# Reading an Antibody Interface on a BolA Family Protein

The most distinctive residue at this site is a helical tyrosine that several heavy-chain side chains crowd around. The target is a bacterial BolA family transcriptional regulator, and the binder is an antibody Fv. All structures and outcomes below are computed, not measured.

Target sequence: MDPEEIKRRIEEAIPDCTASIVDTGGGNHFQATVVSKHFEGKTMVEQHRMVYEALRSSLADETIHAMALQTFTPKDYEKRQ

Starting design, heavy then light variable domain: VH: QVQLVQSGAEVKKPGSSVKVSCKASGYTLAEKSLHWVRQAPGQGLEWIGWILPEFGWREYNEKFKGKATITADESTNTAYMELSSLRSEDTAVYYCARMSASGGYDYWGQGTLVTVSS VL: DIQMTQSPSTLSASVGDRVTITCRSSQSLTSDDGKSYLEWYQQKPGKAPKLLIYKASTLQSGVPARFSGSGSGTEFTLTISSLQPDDFATYYCFQIWVFPLTFGQGTKVEVK

Here is the predicted structure of the unmutated complex.
């Protein structure tokens, strides 16, 4: 699966979102960083659920076989830079 | 009333496997993440991993990758955890727990003792 | 990984005592919205853990008001204002800020 398509699906589903997707192998293993202020007040489990919802069909058909996902609010992301 | 009911205690030999079930009632399993936690005798609690049953998506504590396999069956409203290549160090009580929208484990199974001895 | 360290490991107390348990994390558990993703659990022998406190200070429904949580950043406290017979148990802090999710090693509160 093309990382740009993953990025597009995430950014369409989650408001005010910036996603960075890297293919880490075979076009079905990825590393993803997703930043959105709409993660405020949510646990990491909830933030990850929002991302996985955007990718539901690709998870179900194993087009995405593995994903190392990190989620941040913009402020939390700035602290890590 | 939300309830998580786990399968009964198991005694296993080293090298075998075990599959623990966690049947949910009072809610649809797919609605919440379901987590597995273990407790070795006389020890603290340790997070194993979780599943989003609606997606079949699961993630593991790195310590348990290759040891634990977490699955769910939406048609029976039941989650499972399989432990492979059992060793004596795998002897523990294994819990399933539901994570609420606020992030806490608001409901737990009663625990399943898995004993690995020769 | 975020390491969670509780103190004391064991605490002897009498009914009516004020009990304080501390939990220290190796990294901040506080997000930019000011919420701390730290929980407290009570466990009695042979029973599953029971949620007491979430987001560091919010009391779970049905938990007695004598339980309270405080703290932010890397330091958190569970307080029992007046210990009752039902409160002799082991208490765990738990962080849900980053994977892997991690518990403290536990604090056993036992009869003096």
């Amino acid at each position: 699966m093309d990382p740009e398509e993953i990025k597009r699906r995430i950014e369409e589903a989650i408001p005010d979102c910036t996603a960075s997707i890297v293919d880490t192998g075979g076009g079905n293993h990825f590393q993803a960083t997703v930043v959105s202020k709409h993660f405020e007040g949510k646990t990491m489990v909830e933030q990850h659920r929002m991302v996985y919802e955007a990718l539901r069909s690709s998870l179900a058909d194993e087009t995405i076989h593995a994903m190392a996902l990190q989620t941040f609010t913009p402020k939390d992301y700035e602290k890590r830079q | 009333q939300v309830q998580l009911v786990q399968s009964g205690a198991e005694v296993k030999k080293p090298g075998s496997s075990v599959k623990v079930s966690c049947k949910a009632s009072g809610y649809t399993l797919a609605e919440k993440s379901l987590h597995w936690v273990r407790q070795a005798p006389g020890q603290g609690l340790e997070w194993i991993g979780w599943i989003l049953p609606e997606f079949g998506w699961r993630e593991y504590n790195e310590k348990f990758k290759g040891k634990a396999t977490i699955t769910a069956d939406e048609s029976t409203n039941t989650a499972y955890m399989e432990l492979s290549s059992l060793r004596s160090e795998d002897t523990a009580v294994y819990y399933c727990a539901r994570m609420s929208a606020s992030g806490g484990y608001d409901y737990w199974g009663q625990g399943t003792l898995v004993t690995v001895s020769s | 990984d975020i390491q969670m360290t509780q103190s004391p490991s064991t605490l002897s107390a009498s009914v009516g005592d004020r009990v304080t348990i501390t939990c220290r994390s190796s990294q901040s558990l506080t997000s930019d919205d000011g919420k701390s993703y730290l929980e407290w659990y009570q466990q009695k022998p042979g029973k599953a853990p029971k949620l007491l406190i979430y987001k560091a200070s919010t009391l779970q429904s049905g938990v007695p008001a004598r339980f309270s949580g405080s703290g932010s950043g890397t330091e958190f406290t569970l307080t029992i204002s007046s210990l009752q017979p039902d409160d002799f148990a082991t208490y765990y802090c738990f962080q849900i800020w980053v994977f892997p999710l991690t518990f403290g090693q536990g604090t056993k509160v036992e009869v003096k």

HC and LC mark the binder's heavy and light chains, each numbered sequentially. The tyrosine is target Tyr52. In the starting design, HC Leu52, Phe55 and Trp57 pack against it, and HC Glu59 hydrogen-bonds to it. Nearby sit target Arg49 and Arg56, which are basic, and Val45, which is apolar. The light chain covers the loop from Glu40 to Thr43 and reaches Lys75 and Asp76.

Each variant applies its edits to the reference, the best design so far. The starting design is the first reference.

## 1. HC E31R + LC S31N

HC Glu31 sits at the edge of the interface near target Arg49, and LC Ser31 lies close to target Asp76. Neither makes a strong contact. The variant ranks worse, so the reference stays. The model offers no dependable placement for either new side chain. Arg31 may be unwelcome because it brings a positive charge towards Arg49.

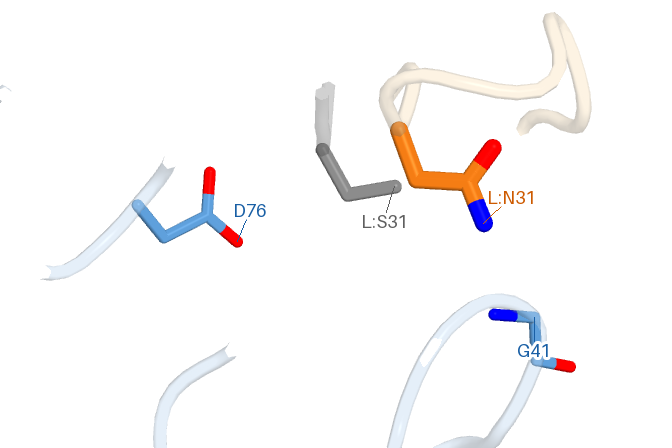
LC S31N, with target residues Gly41 and Asp76; the old side chain is gray, the new one orange and the target blue. Throughout, dashed lines are the polar contacts of just the one model drawn; the text goes by what most predictions agree on, which may be fewer bonds.

## 2. LC D32Y + LC D33H

LC Asp32 hydrogen-bonds to target Thr73 and packs on Lys75 and Asp76, but its negative charge lies near Glu40 and Asp76. LC Asp33 hydrogen-bonds to the backbone of target Gly41. Predicted binding is weaker, and the reference is kept. The new contacts cannot be read reliably. Histidine may fail to replace Asp33's hydrogen bond, though the pair does not show which edit costs more.

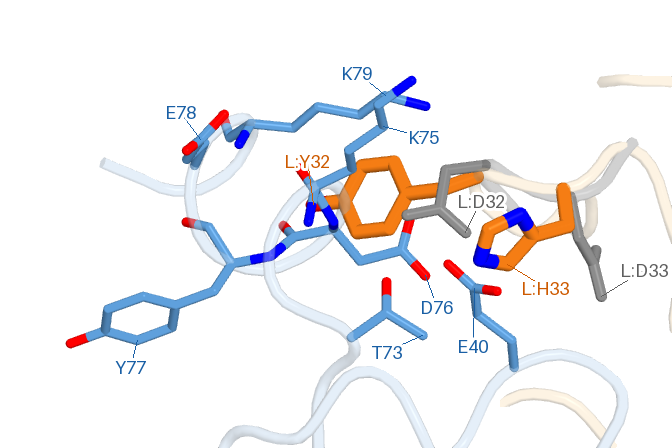
LC D32Y and D33H laid onto the earlier design's pose, with target residues including Glu40, Thr73, Lys75 and Asp76.

## 3. HC S33W + HC E54D

HC Ser33 only grazes target Val45. HC Glu54 forms salt bridges with Arg49 and Arg56, with the like-charged Glu53 close by. This combination is predicted to bind more weakly than the reference, which remains in place. No trustworthy contacts emerge for Trp33 or Asp54. Tryptophan is far larger than serine and may simply not fit beside Val45.

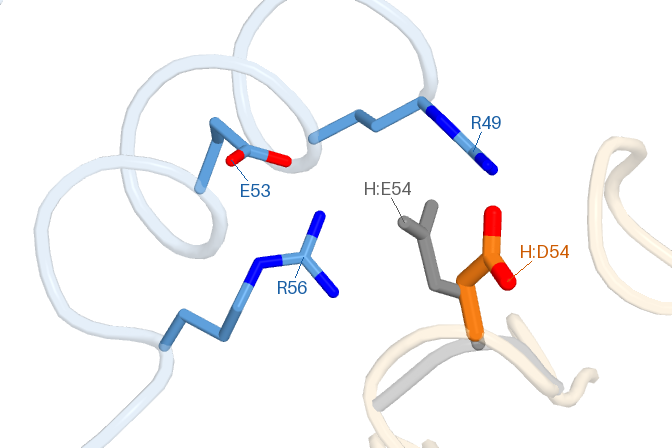
HC E54D laid onto the earlier design's pose, with target residues Arg49, Glu53 and Arg56.

## 4. LC D33S + LC F99W

LC Asp33 holds the backbone of target Gly41 through a hydrogen bond, while LC Phe99 packs on Met44, Val45 and His48. The two edits together are predicted to be deleterious, and the reference does not change. The new interface is too uncertain to describe. Tryptophan's extra bulk may suit Phe99's place poorly, but the serine edit could equally be responsible.

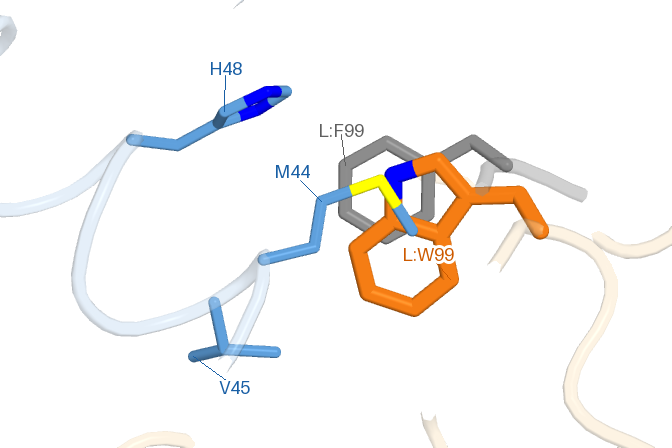
LC F99W, with target residues Met44, Val45 and His48.

## 5. HC K32W + LC D32S

HC Lys32 lies near target Arg49 without a firm contact. LC Asp32 has the Thr73, Lys75 and Asp76 contacts described above. The variant ranks worse and is not carried forward. Neither replacement has a settled position in the model. Serine is smaller than aspartate and uncharged, so it probably offers less to Lys75.

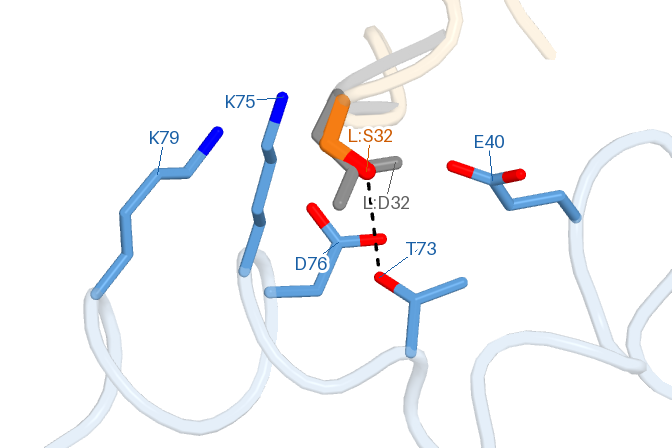
LC D32S, with target residues including Thr73, Lys75, Asp76 and Lys79.

## 6. HC S33T + HC E54D

The reference still has HC Ser33 brushing target Val45 and HC Glu54 bridging Arg49 and Arg56. The edits are predicted to boost binding by a large margin, and this variant becomes the new reference.

Thr33 now packs on Val45, as does HC His35. Asp54 keeps the salt bridge with Arg56 but loses the one with Arg49, and Glu53 is still near. HC Glu59 adds packing on Tyr52, LC Ser31 gains a hydrogen bond to Asp76, and HC Trp57 loses its hydrogen bond to Tyr52. Threonine's added methyl group likely helps at Val45. Variant 3 carried the same E54D edit, so with Asp54 present the predictions favor threonine over tryptophan at position 33. The effect of E54D alone stays unknown.

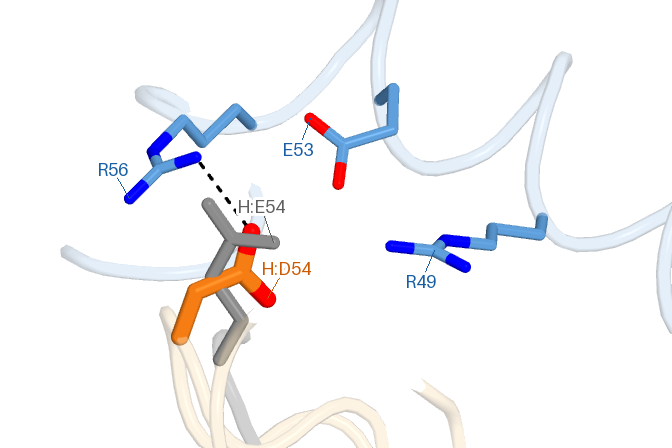
HC E54D, with target residues Arg49, Glu53 and Arg56.

## 7. LC Y37Q + LC L101F

LC Tyr37 hydrogen-bonds to the backbone of target Lys42 and packs on Lys42 and Thr43. LC Leu101 sits near Val45 with little direct contact. Predicted binding is much weaker, so the reference stands. The contacts of the new residues are unresolved. Glutamine is polar but lacks tyrosine's aromatic ring, which may matter for covering the loop.

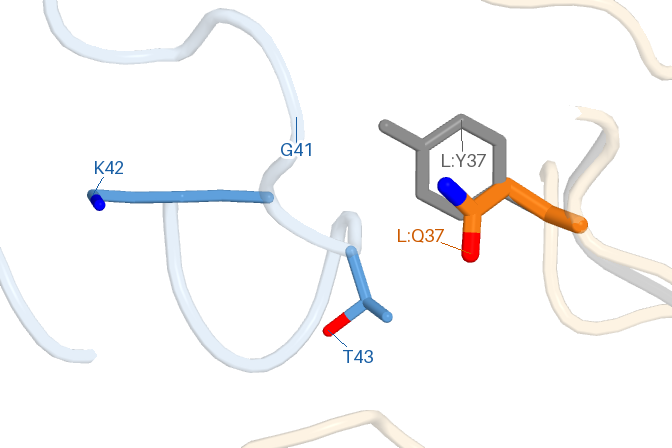
LC Y37Q, with target residues Gly41, Lys42 and Thr43.

## 8. LC S31I + LC K55L

LC Ser31 hydrogen-bonds to target Asp76, and LC Lys55 hydrogen-bonds to the backbone of Gly41. With both replaced, the variant ranks worse; the reference is unchanged. Ile31 packs on Gly41, but Leu55 finds no stable partner.

Elsewhere, HC Trp57 hydrogen-bonds to Tyr52, HC Glu59 to His48, and LC Asp32 forms a salt bridge with Lys75. Against that, HC Thr33 and His35 lose Val45, and Asp32 loses Thr73. Leucine and isoleucine side chains cannot hydrogen-bond, a likely part of the cost.

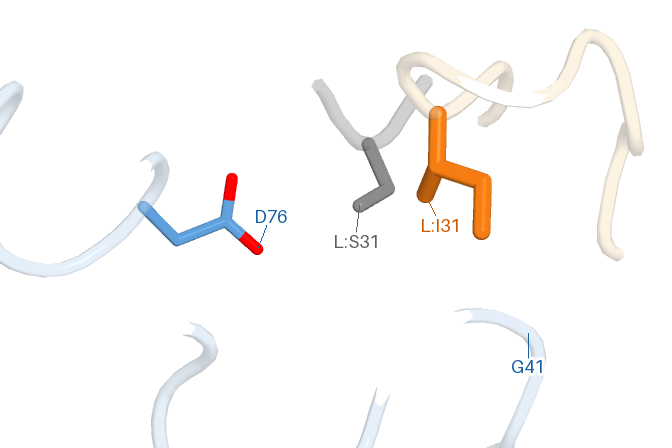
LC S31I, with target residues Gly41 and Asp76.

## 9. HC D54L + LC L101Y

HC Asp54 forms a salt bridge with target Arg56 despite the nearby Glu53, and LC Leu101 remains on the fringe near Val45. The pair is predicted to be strongly deleterious, and the reference holds. The model does not settle on a new set of contacts. Leucine has no charge with which to answer Arg56, a plausible reason for at least part of the drop.

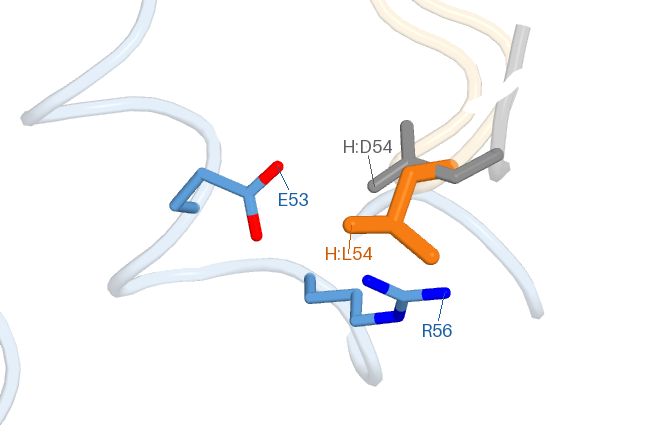
HC D54L laid onto the earlier design's pose, with target residues Glu53 and Arg56.

## 10. HC L52S + LC Y37T

HC Leu52 packs on target Arg49 and Tyr52. LC Tyr37 packs on Lys42 and Thr43 and hydrogen-bonds to Lys42's backbone. This variant is predicted to bind far more weakly, leaving the reference as it was. Its interface cannot be placed with confidence. Both replacements are small and polar, so lost packing surface on each chain is the probable problem.

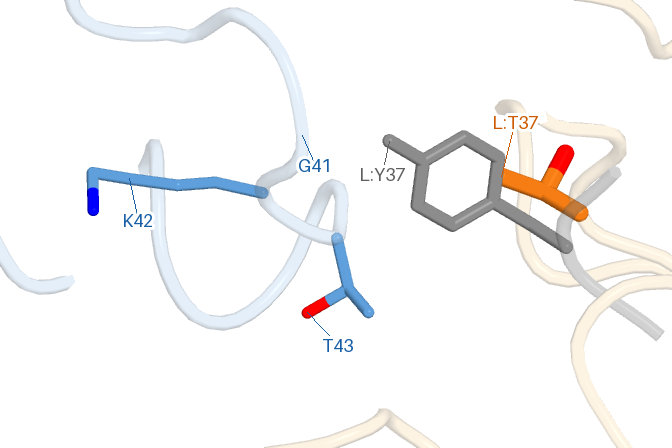
LC Y37T, with target residues Gly41, Lys42 and Thr43.

## 11. HC W57F + LC K55Y

In the reference, HC Trp57 packs on target Tyr52 and Leu59, and LC Lys55 hydrogen-bonds to Gly41's backbone. The edits are predicted to diminish binding, and the reference is retained. Phe57 keeps both packing partners, while Tyr55 has no lasting contact.

HC Glu59 now hydrogen-bonds to and packs on His48, and LC Val98 packs on Met44. HC His35 loses Val45, LC Ser31 loses Asp76, and LC Asp32 loses Thr73. The lost light-chain hydrogen bonds may outweigh the gains.

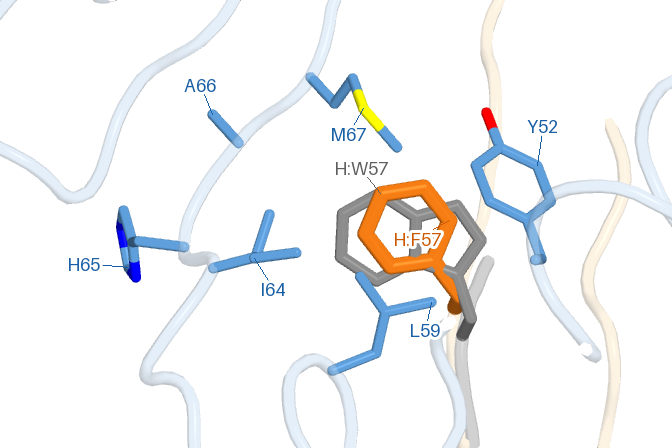
HC W57F, with target residues including Tyr52, Leu59, His65 and Ala66.

## 12. HC E59F + LC F99L

HC Glu59 hydrogen-bonds to and packs on target Tyr52. LC Phe99 packs on Met44, Val45 and His48. Changing both makes the variant rank far worse, and the reference stays. No reliable picture of the new contacts is available. Phenylalanine's side chain cannot hydrogen-bond as glutamate's can, though the loss of an aromatic ring at LC 99 may also contribute.

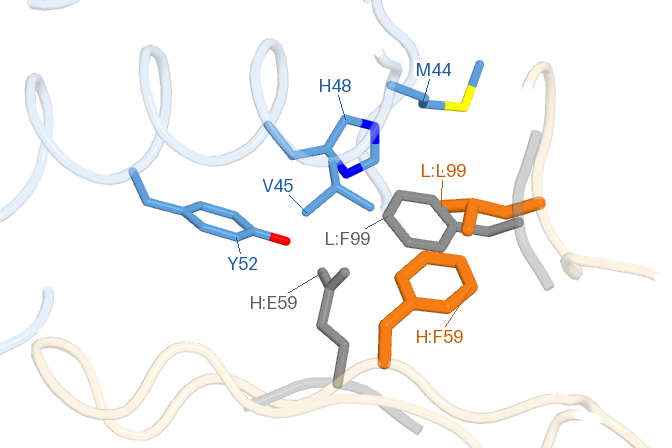
LC F99L and HC E59F, with target residues Met44, Val45, His48 and Tyr52.

## 13. HC F55L + LC D32Y

HC Phe55 packs on target Tyr52, Glu53, Arg56 and Leu59. LC Asp32 hydrogen-bonds to Thr73 and packs on Lys75 and Asp76; its backbone also hydrogen-bonds to Asp76, whose like charge is close. Predicted binding is much stronger, and this variant takes over as the reference.

Leu55 keeps every partner except Leu59. Tyr32 packs on Lys75 and Lys79 and retains the backbone hydrogen bond to Asp76. Removing a negative charge beside Asp76 probably helps, but the edits are not separated. D32Y also appeared in variant 2, where Asp33 was changed too; here Asp33 is intact.

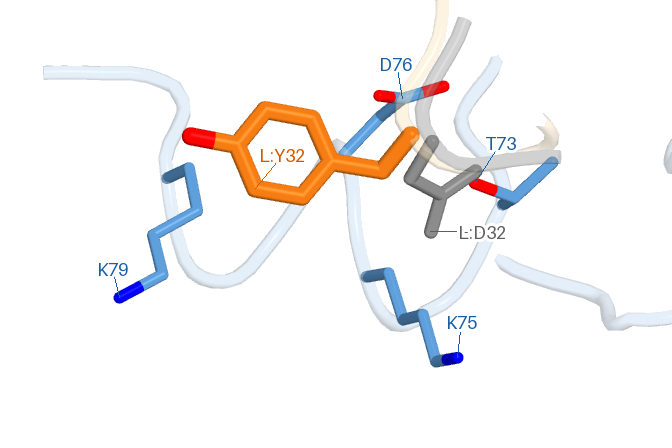
LC D32Y, with target residues Thr73, Lys75, Asp76 and Lys79.

## 14. HC T33Y + LC W97F

HC Thr33 packs on target Val45, while LC Trp97 lies near Met44 and Asp76 without firm contact. The result is a large predicted loss of binding, so the reference remains. The new side chains have no well-defined partners. Tyrosine is much bulkier than threonine and may crowd Val45, though W97F is not ruled out as a cause.

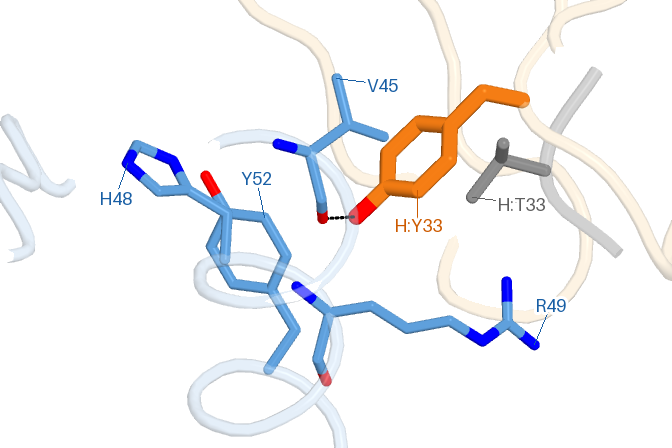
HC T33Y, with target residues Val45, His48, Arg49 and Tyr52.

## 15. HC L52V + HC S102G

HC Leu52 packs on target Arg49 and Tyr52, and HC Ser102 lies close to Thr43. The edits are predicted to be neutral, and the reference is not replaced. Val52 still packs on Arg49 but loses Tyr52, while Gly102 stays near Thr43. LC Asp33 loses packing on Glu40, and LC Tyr37 loses its hydrogen bond to Lys42's backbone. Valine preserves the apolar character of the position, but the contacts do not explain why the losses carry no net cost.

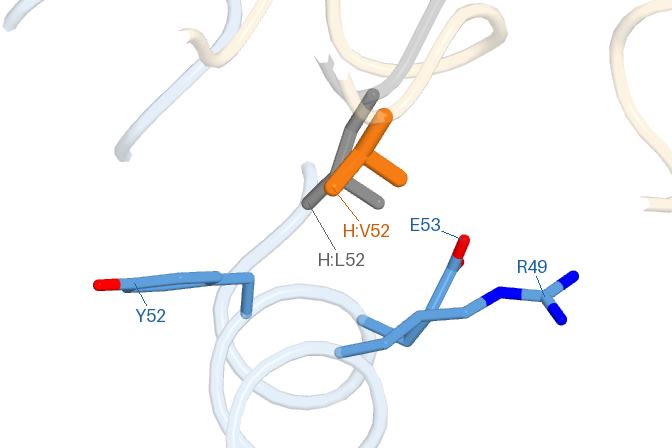
HC L52V, with target residues Arg49, Tyr52 and Glu53.

## 16. HC W57M + LC S31T

HC Trp57 packs on target Tyr52, Leu59, His65 and Ala66, and LC Ser31 sits near Asp76. The variant ranks worse, and the reference stands. Met57 keeps Tyr52 and Leu59 but loses His65 and Ala66; Thr31 packs on Gly41.

HC Glu59 gains a hydrogen bond and packing with His48, and LC Trp97 packs on Gly41. HC Thr33 and His35 lose Val45, and HC Asp54 is no longer close to Glu53. Methionine lacks tryptophan's broad aromatic surface, which may explain the narrower contact.

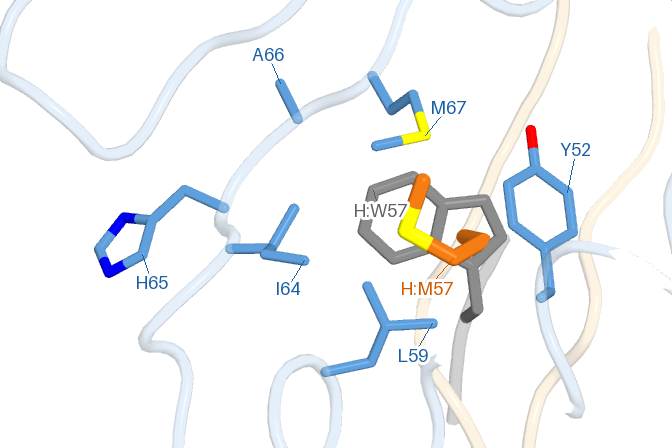
HC W57M, with target residues including Tyr52, Leu59, His65 and Ala66.

## The final design

The overall best is variant 13, which combines HC S33T + HC E54D + HC F55L + LC D32Y. It ranks far better than the starting design.

Final design, heavy then light variable domain: VH: QVQLVQSGAEVKKPGSSVKVSCKASGYTLAEKTLHWVRQAPGQGLEWIGWILPDLGWREYNEKFKGKATITADESTNTAYMELSSLRSEDTAVYYCARMSASGGYDYWGQGTLVTVSS VL: DIQMTQSPSTLSASVGDRVTITCRSSQSLTSYDGKSYLEWYQQKPGKAPKLLIYKASTLQSGVPARFSGSGSGTEFTLTISSLQPDDFATYYCFQIWVFPLTFGQGTKVEVK

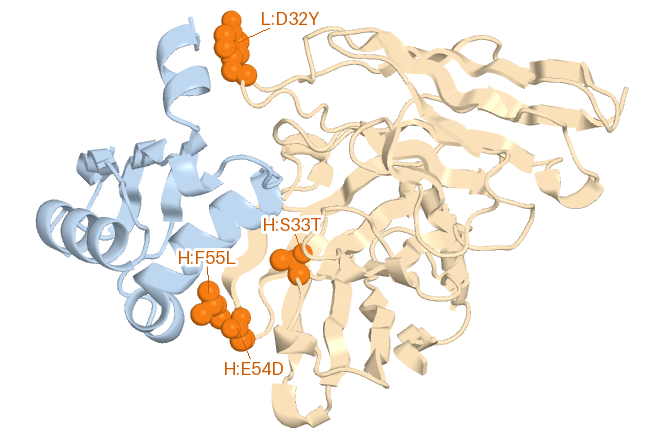
The whole final complex, with the target pale blue, the binder pale orange and the side chains that differ from the start shown as orange spheres.

## What this target wants from a binder

Around target Tyr52 and Val45, the predictions favor a snug, mostly apolar heavy-chain surface. HC 33 suits a small side chain such as threonine; tryptophan and tyrosine both appear in losing variants. HC 52 tolerates leucine or valine, while serine appears in a much weaker variant. HC 55 accepts leucine, and HC 57 is best left as tryptophan. Glutamate at HC 59 also looks worth keeping.

Target Arg56 calls for an acid at HC 54. Aspartate serves in the best design, and leucine accompanies a large loss.

On the light chain, tyrosine at 37 covers Lys42 and Thr43, and phenylalanine at 99 packs on Met44, Val45 and His48. Asp33 and Lys55 hold Gly41's backbone, and every variant that changes either ranks worse. Tyrosine at LC 32 suits Lys75 and Lys79, provided, it seems, that Asp33 is kept.

Avoid oversized residues at HC 33, lost charge at HC 54, and small or polar replacements at packing positions. Most of these edits were tested in pairs, so the individual lessons remain tentative.